Q: The target is a phosphohydrolase from Lactococcus insecticola: MDFPEDAFSDVNHELVLAAALLHDTYDEKLVTDVAAAKANVADFLTKINFDETLQKQLFDIIDHLSFSDGLSGEVYPLDINGQIVQDADRLDAIGAFGIARTLQYGFARNRELYNPDSLPQTFHSKADYHGAKGTTINHFYEKLFLISATLHTKKAQEMAVSRDKIMLDFVSAIKEEYADVYGD

The starting nanobody, numbered sequentially like the target, is: QVQLVESGGGLVQAGGSLRLSCAASGFLFEVWRMEWYRQAPGKEREGVAEINHDGHGTRYADSVKGRFTISRDNAKNTVYLQMNSLKPEDTAVYYCNVRGLYGGKLLANYWGQGTQVTVSA

Predicted complex (target, then binder):
Amino acid sequence: MDFPEDAFSDVNHELVLAAALLHDTYDEKLVTDVAAAKANVADFLTKINFDETLQKQLFDIIDHLSFSDGLSGEVYPLDINGQIVQDADRLDAIGAFGIARTLQYGFARNRELYNPDSLPQTFHSKADYHGAKGTTINHFYEKLFLISATLHTKKAQEMAVSRDKIMLDFVSAIKEEYADVYGD
Amino acid sequence: QVQLVESGGGLVQAGGSLRLSCAASGFLFEVWRMEWYRQAPGKEREGVAEINHDGHGTRYADSVKGRFTISRDNAKNTVYLQMNSLKPEDTAVYYCNVRGLYGGKLLANYWGQGTQVTVSA
């Protein structure tokens, strides 16, 4: 008998759901005035009588979703609730919809889709970087393929298996079809 | 769970050879750059060799160039370090490492437990 992770008393499902639904509402990448957007979220939560203690925890989670552990020393330890929200956010970046969004973004920026002479920027130092302009396929190697290794929960890790597979198959197919037309 | 397990260390006479292996699991091995490090007693851990995800880009510390060869087998999720012409100064614990950087942020950093290599005079 397997015990689900949500069987532990530390998980607050209301908090997790709220953070997952609201995490984009004041993201600095999506809004021009983060403070105003955050204040609007706080006003909304107050109007619907969302628990004040949970409001503070919610904002702590959302404010720190983008942090990763690392050698940079910029580590914010999320509790199990924050880890679940972070995993959900990262899972949304990969798989079929991750492919679609990545392609859409690249086309909007007039990025070259694939160039076998342009290597991903996975080198150890900036001094070793000699690649051409970034390609959309290289973005998979530079970010999307790395995401599943950062997932915290077993459920998210299980969900990521099929999402990683479709991305790998897509990239392989692009490379194979390119080679069929232009040769190795 | 990301796991890296080194093997193949041991005791060897100077001038001999050893082949280290690092078996990897819990991540998309085939898309990650892999590295070997070593740490001799009383010294800082130092980089030895690295290899790009597809096996075509390799780099070596000056102290091991021409003697050590890094390679990988993506079908077996394994990275190798062939060590020839071993010297007593190569005596160290050898570690396998994987890490990901994006936009100046470290996404992941994982180490194996290491394998001891001892080179006798």
């Amino acid at each position: 008998m397997d015990f689900p992770e949500d069987a532990f008393s530390d998980v607050n499902h209301e908090l997790v759901l709220a953070a997952a639904l609201l995490h984009d509402t004041y993201d600095e990448k999506l809004v021009t005035d983060v403070a105003a957007a955050k204040a609007n979220v706080a006003d909304f939560l107050t109007k619907i009588n969302f628990d004040e203690t949970l409001q503070k925890q919610l904002f702590d989670i959302i404010d720190h979703l983008s942090f990763s552990d690392g050698l940079s020393g910029e580590v914010y330890p999320l509790d199990i609730n924050g880890q679940i929200v972070q995993d959900a956010d990262r899972l949304d970046a990969i798989g079929a919809f991750g492919i679609a969004r990545t392609l859409q973004y690249g086309f909007a920026r007039n990025r070259e889709l694939y160039n076998p002479d342009s290597l991903p920027q996975t080198f150890h130092s900036k001094a070793d970087y000699h690649g051409a302009k970034g390609t959309t396929i290289n973005h998979f190697y530079e970010k999307l393929f790395l995401i599943s290794a950062t997932l915290h929960t077993k459920k998210a890790q299980e969900m990521a298996v099929s999402r990683d597979k479709i991305m790998l198959d897509f990239v392989s197919a692009i490379k194979e079809e390119y080679a069929d037309v232009y040769g190795d | 769970q990301v796991q890296l397990v080194e093997s193949g260390g041991g005791l060897v006479q100077a001038g001999g050879s050893l082949r280290l292996s690092c078996a990897a699991s819990g991540f998309l091995f085939e898309v990650w750059r892999m590295e070997w490090y070593r740490q001799a007693p009383g010294k800082e851990r130092e980089g030895v060799a690295e290899i790009n995800h597809d096996g075509h880009g390799t780099r070596y510390a000056d102290s091991v160039k021409g003697r050590f060869t890094i390679s990988r087998d993506n079908a077996k999720n394994t990275v190798y370090l062939q060590m020839n012409s071993l010297k007593p100064e190569d005596t160290a614990v050898y570690y396998c490492n994987v890490r990901g950087l994006y936009g100046g942020k470290l996404l992941a950093n994982y180490w194996g437990q290491g394998t001891q290599v001892t080179v006798s005079a």

A: Nothing here is measured; the structures and all effects on binding are computed predictions.

Q: Would Val31 to Ile, Glu50 to Lys and Tyr102 to Ala hurt how this binder sticks to the target?

A: Yes, they are predicted to hurt badly. In the starting design, Val31 sits against the target's Tyr141 and Phe145, Tyr102 lies against its His139 and Lys143, and Glu50 grazes its His124. The variant cannot be placed reliably, so the contacts don't show which mutation is responsible. The starting design remains the parent.

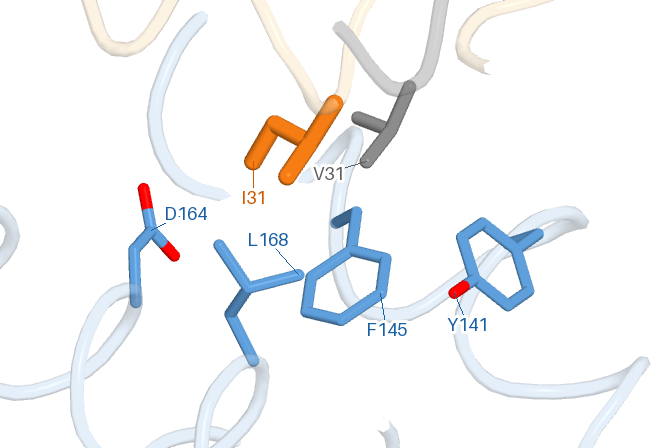
Val31 to Ile, with the old side chain gray, the new one orange, and target Tyr141, Phe145, Asp164 and Leu168 blue. In every panel, a dashed line is a polar contact in that particular model; the text follows the consensus of the predictions, so the two can differ.

Q: What happens to binding with Phe27 to Ile and Tyr110 to His?

A: It is predicted to be roughly unchanged, so the parent stays. Binder position 27 only brushes target Ala149 either way. Tyr110 hydrogen-bonds to that alanine's backbone, whereas histidine just grazes the residue, which suggests the bond is dispensable.

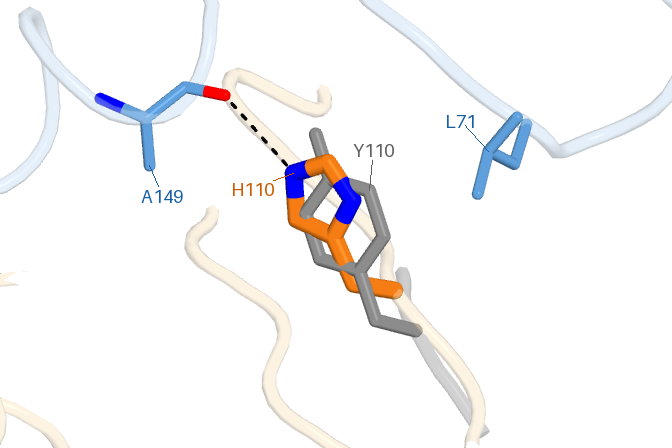
Tyr110 to His, with target Leu71 and Ala149.

Q: Does the Tyr110 to Gln variant bind more tightly or more loosely than the parent?

A: More loosely, by prediction, and it is dropped. Tyrosine reaches the backbone of target Ala149, but with glutamine no dependable arrangement emerges. Since histidine is tolerated, a flat ring may suit this spot better than a flexible polar chain.

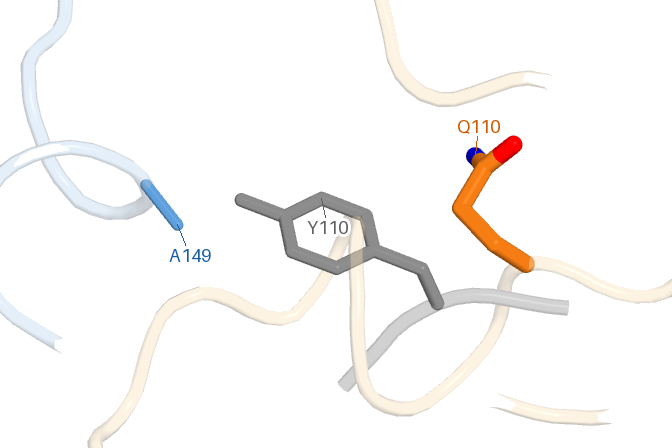
Tyr110 to Gln, with target Ala149.

Q: Do Leu107 to Pro and Asn109 to Asp sacrifice binding strength?

A: Yes, predicted strength falls, and neither is kept. In the parent's CDR3 loop, Leu107 rests on target Leu146, while Asn109 has no lasting contact. The variant's placement is uncertain. Proline may cost hydrophobic contact or distort the loop, though the aspartate's charge could also matter.

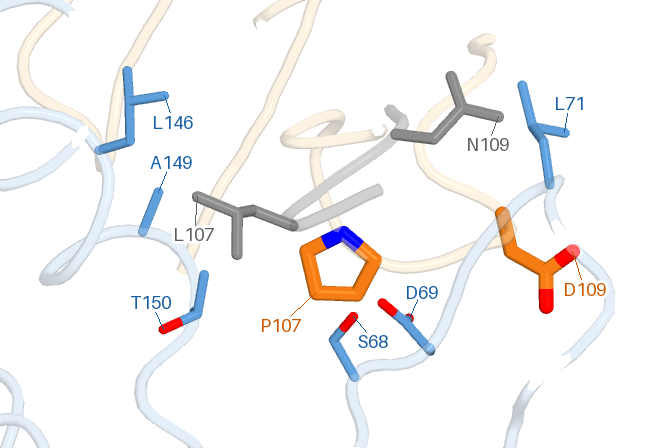
Leu107 to Pro and Asn109 to Asp, overlaid on the parent's pose, with target Ser68, Leu71, Leu146 and Ala149.

Q: Would Leu28 to Arg and Asn52 to Gln hurt binding?

A: Yes, they are expected to hurt, so the parent stands. Leu28, in CDR1, lies against the target's Asp164 and Leu168, and Asn52, in CDR2, against its Phe123. Arginine might seem a natural partner for the aspartate, but the variant yields no trustworthy structure to support that. Losing a compact hydrophobic group or lengthening the amide could each be responsible.

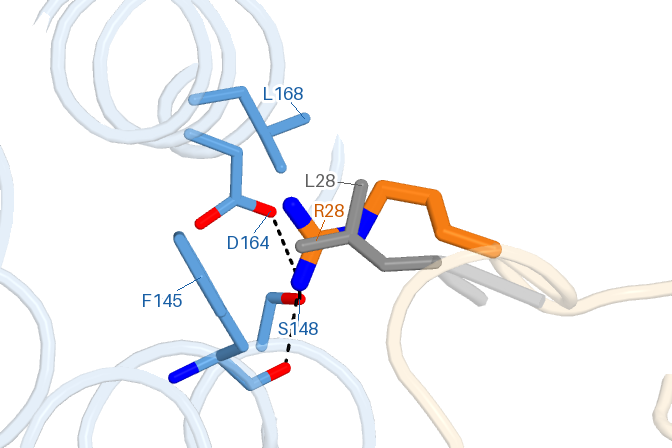
Leu28 to Arg, with target Phe145, Ser148, Asp164 and Leu168.

Q: What happens if we go with Leu28 to Ile and Leu106 to Ser?

A: Predicted binding improves, and this variant becomes the parent. Ile28 keeps the contacts with target Asp164 and Leu168. Leu106 has a backbone hydrogen bond to target Ser68 and leans on target Gly70 and Leu71; serine holds no steady contact, but the binder's neighboring Lys105 now meets Ser68. The loop may settle differently, though the contacts don't clearly explain the gain.

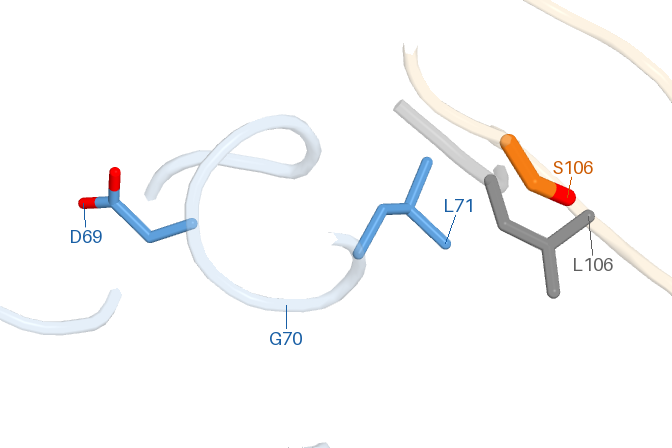
Leu106 to Ser, with target Asp69, Gly70 and Leu71.

Q: With Leu101 to Lys, Gly104 to Leu and Ala108 to Gln, is binding tighter or looser?

A: Far looser in the prediction, so none is kept. The parent's contacts here are faint: Leu101 with target Phe123 and Glu142, Gly104 with target Ser125, Lys126 and Tyr129, and Ala108 with target Thr150. The variant has no convincing fit. Added bulk, added charge or the loss of glycine's flexibility might disturb CDR3.

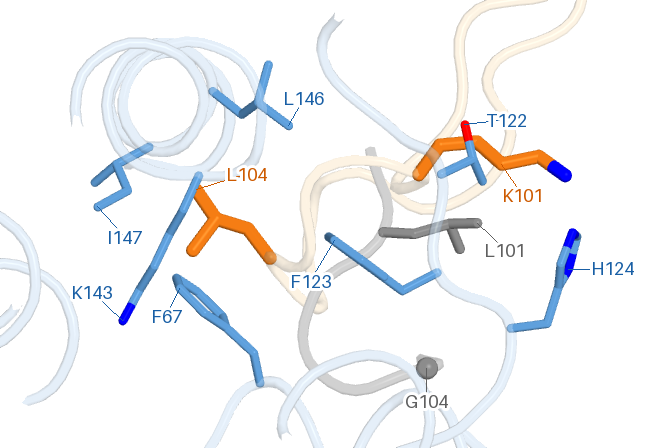
Gly104 to Leu and Leu101 to Lys, overlaid on the parent's pose, with target Phe67, Phe123, His124 and Lys143.

Q: Do Val31 to Tyr and Lys105 to Tyr sacrifice strength?

A: Yes, the predicted loss is large, and the parent stays. Val31 nestles against target Tyr141 and Phe145, and Lys105 against target Ser68. Where the tyrosines would sit is unclear. A large ring may not fit where valine does, but this pair doesn't isolate that.

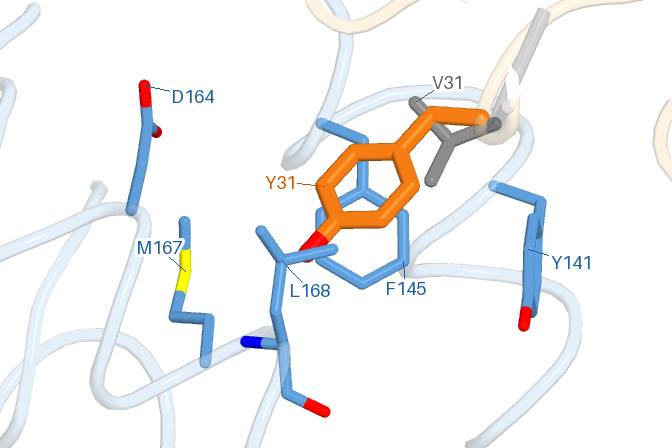
Val31 to Tyr, overlaid on the parent's pose, with target Tyr141, Phe145, Met167 and Leu168.

Q: Would Phe27 to Leu hurt how the binder sticks?

A: No, it is predicted to help, and it is carried forward. Both side chains only skim target Ala149, and the changes appear elsewhere. Binder Leu101 gains contact with target Leu71, binder Leu107 with target Lys143, and binder Ser106 bonds backbone to backbone with target Gly70. Binder Arg33 loses its hydrogen bond to target Thr122. The benefit therefore seems indirect, perhaps through how the loops seat.

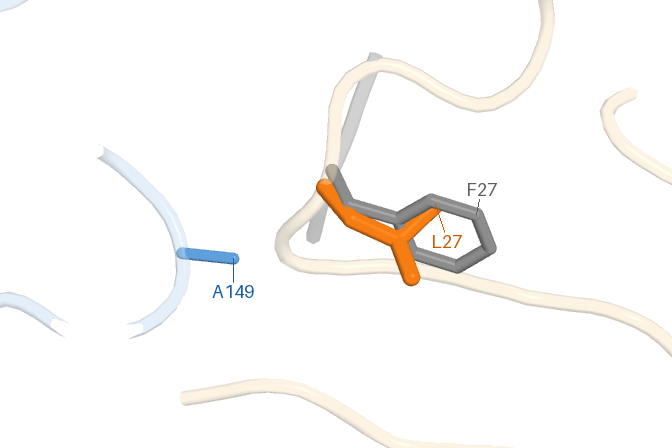
Phe27 to Leu, with target Ala149.

Q: What happens with Glu50 to Ser and His53 to Tyr?

A: Modelled binding gets much weaker, and both are discarded. In this parent, Glu50 hydrogen-bonds to target His124, a contact serine loses. His53 touches target Pro120 and Tyr141, while tyrosine keeps only Pro120. Binder Val2 picks up target Ala149, but CDR3 loses contacts with target Ser68, Gly70 and Leu71, suggesting a shift across the interface.

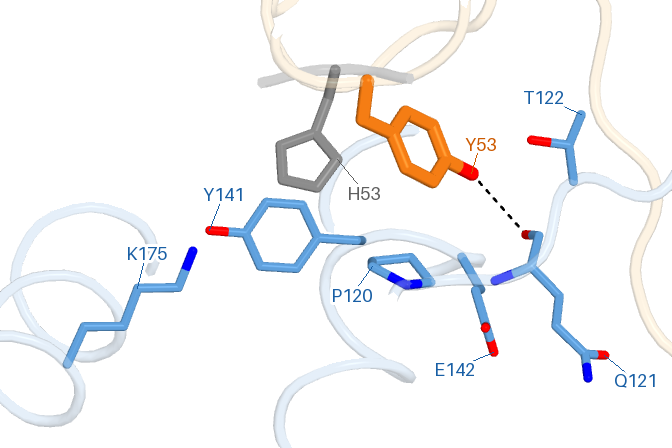
His53 to Tyr, with target Pro120, Thr122, Tyr141 and Glu142.

Q: Does the variant with Val31 to Ile and Asn109 to Ser bind more tightly or more loosely?

A: Much more loosely, as computed, so the parent is unchanged. There, Val31 meets target Tyr141 and Phe145, and Asn109 now hydrogen-bonds to the backbone of target Ser72. The variant's contacts cannot be assigned reliably. Position 31 is again a suspect, but losing the asparagine could matter too.

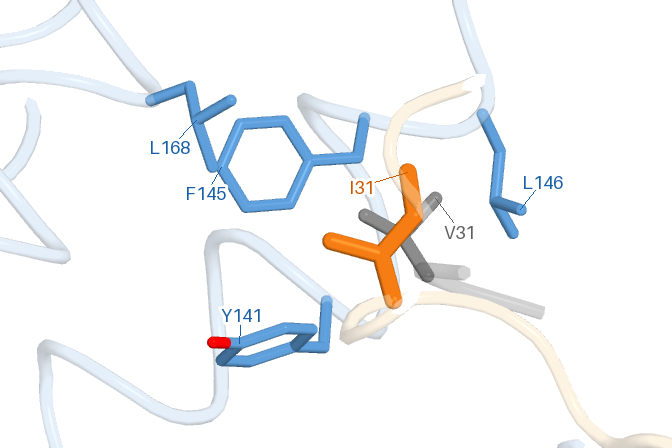
Val31 to Ile, with target Tyr141, Phe145, Leu146 and Leu168.

Q: Do Glu50 to Asp, Leu101 to Asn and Tyr102 to His sacrifice strength?

A: No, predicted strength improves, making this the new parent. Asn101 keeps leucine's contacts with target Leu71 and Phe123 and adds a hydrogen bond to the Phe123 backbone, which plausibly suits a small amide. His102 retains tyrosine's hydrogen bond to target His139 and its contact with target Lys143, but leaves target Glu142.

The shorter Asp50 loses target His124, which instead bonds to binder Tyr37. Binder Arg99 replaces Arg33 against target Thr122, and binder Val2 meets target Ala149. No single mutation can take the credit.

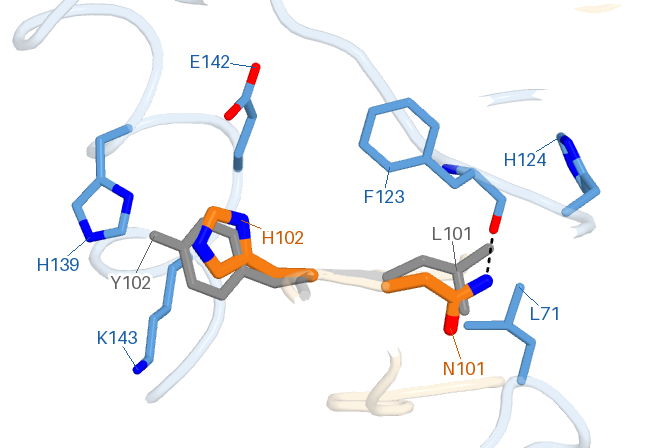
Tyr102 to His and Leu101 to Asn, with target Leu71, Phe123, His139 and Lys143.

Q: Would Ser106 to Thr and Tyr110 to Phe hurt binding?

A: No, the prediction shows no real effect, and the parent stays. Thr106 preserves serine's hydrogen bonds to the backbone of target Ser68, Gly70 and Gly73, while leaning on Gly73 instead of Leu71. Phe110 cannot make tyrosine's hydrogen bond but rests against target Ala149, again suggesting that the ring is what counts. Elsewhere, binder Tyr37 loses target His124, and binder Arg99 loses target Thr122.

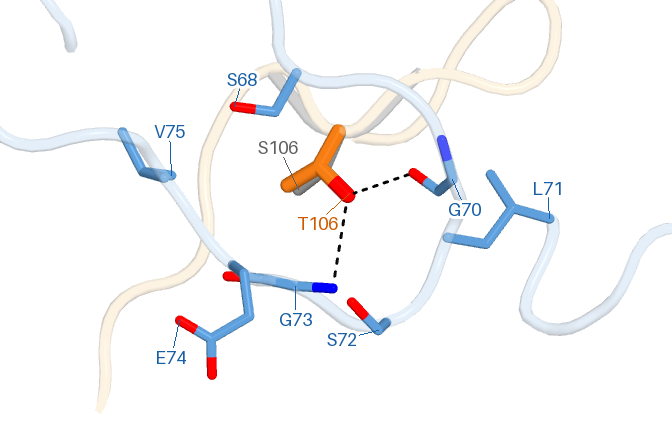
Ser106 to Thr, with target Ser68, Gly70, Leu71 and Gly73.

Q: What happens with Val31 to Ile alone?

A: Predicted binding gets far weaker, so valine stays. Valine fits against target Tyr141 and Phe145, whereas isoleucine leaves the binder without a credible placement. This time the mutation is isolated, and it may account for the earlier losses in variants carrying it. The aromatic patch probably has no room for even one more carbon, which also fits the tyrosine result.

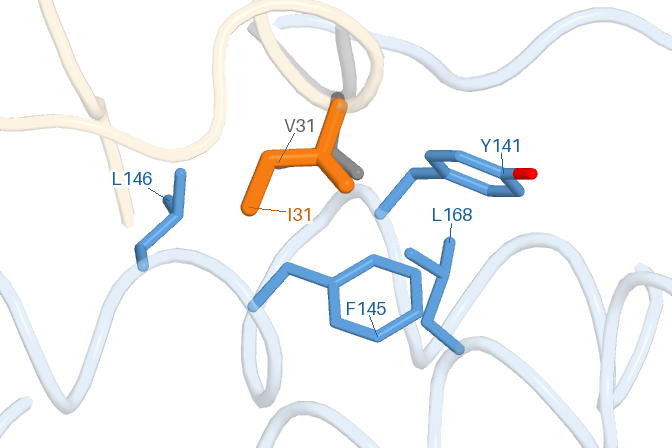
Val31 to Ile, with target Tyr141, Phe145, Leu146 and Leu168.

Q: With Gly104 to Phe and Leu107 to Pro, is binding tighter or looser than the parent's?

A: Far looser, by prediction, and neither is kept. Gly104 bonds backbone to backbone with target Gly70, while phenylalanine merely brushes target Ser66 and Arg90. Leu107 lies against target Phe67 and Lys143, while proline meets target Ser68 instead. Binder Arg33 regains its bond to target Thr122, but binder Arg99 loses that residue, and binder Glu35 and Tyr37 lose target His124. Both mutations restrict the backbone, so either could reshape CDR3.

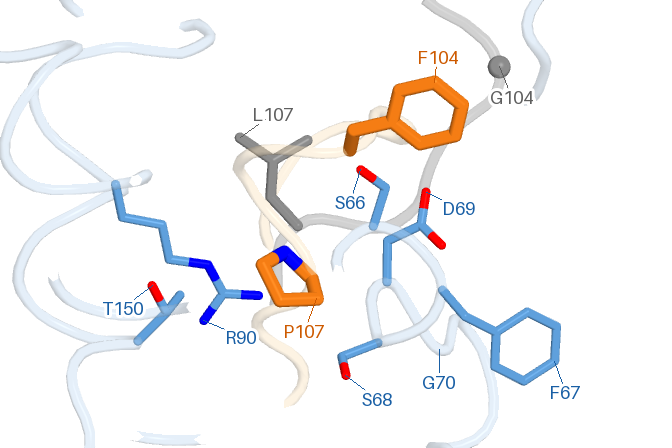
Leu107 to Pro and Gly104 to Phe, with target Ser66, Phe67, Ser68, Gly70 and Arg90.

Q: Which design is best overall?

A: The one carrying Phe27 to Leu, Leu28 to Ile, Glu50 to Asp, Leu101 to Asn, Tyr102 to His and Leu106 to Ser. It is predicted to bind far better than the start, with moderate confidence in its interface. Its sequence is: QVQLVESGGGLVQAGGSLRLSCAASGLIFEVWRMEWYRQAPGKEREGVADINHDGHGTRYADSVKGRFTISRDNAKNTVYLQMNSLKPEDTAVYYCNVRGNHGGKSLANYWGQGTQVTVSA

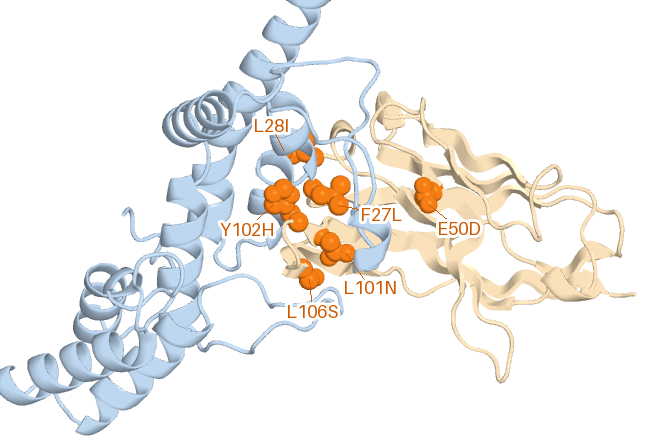
The final complex, with the target pale blue, the binder pale orange and side chains that differ from the start as orange spheres.

Q: What does this target want from a binder?

A: Against the target's helices, the predictions favor closely fitted hydrophobic groups: binder Val31 on target Tyr141 and Phe145, Ile28 on target Asp164 and Leu168, and Trp32 on target Leu146. Rings suit binder His53 by target Pro120 and Tyr141, His102 by target His139, and position 110 by target Ala149. At binder position 27, leucine is favored over phenylalanine.

Against the target's loops, they favor small residues that hydrogen-bond to backbone: binder Asn101 with target Phe123, and Gly104 and Ser106 around target Gly70. Binder Lys105 forms a salt bridge with target Asp69, Leu107 covers target Phe67 and Lys143, and binder Glu35 and Tyr37 hold target His124.

The predictions argue most clearly against enlarging the binder's Val31, and also against glutamine at 110. Arginine at 28, tyrosine at 53, bulk at 104 and proline at 107 look unfavorable too, though each appears only alongside other mutations.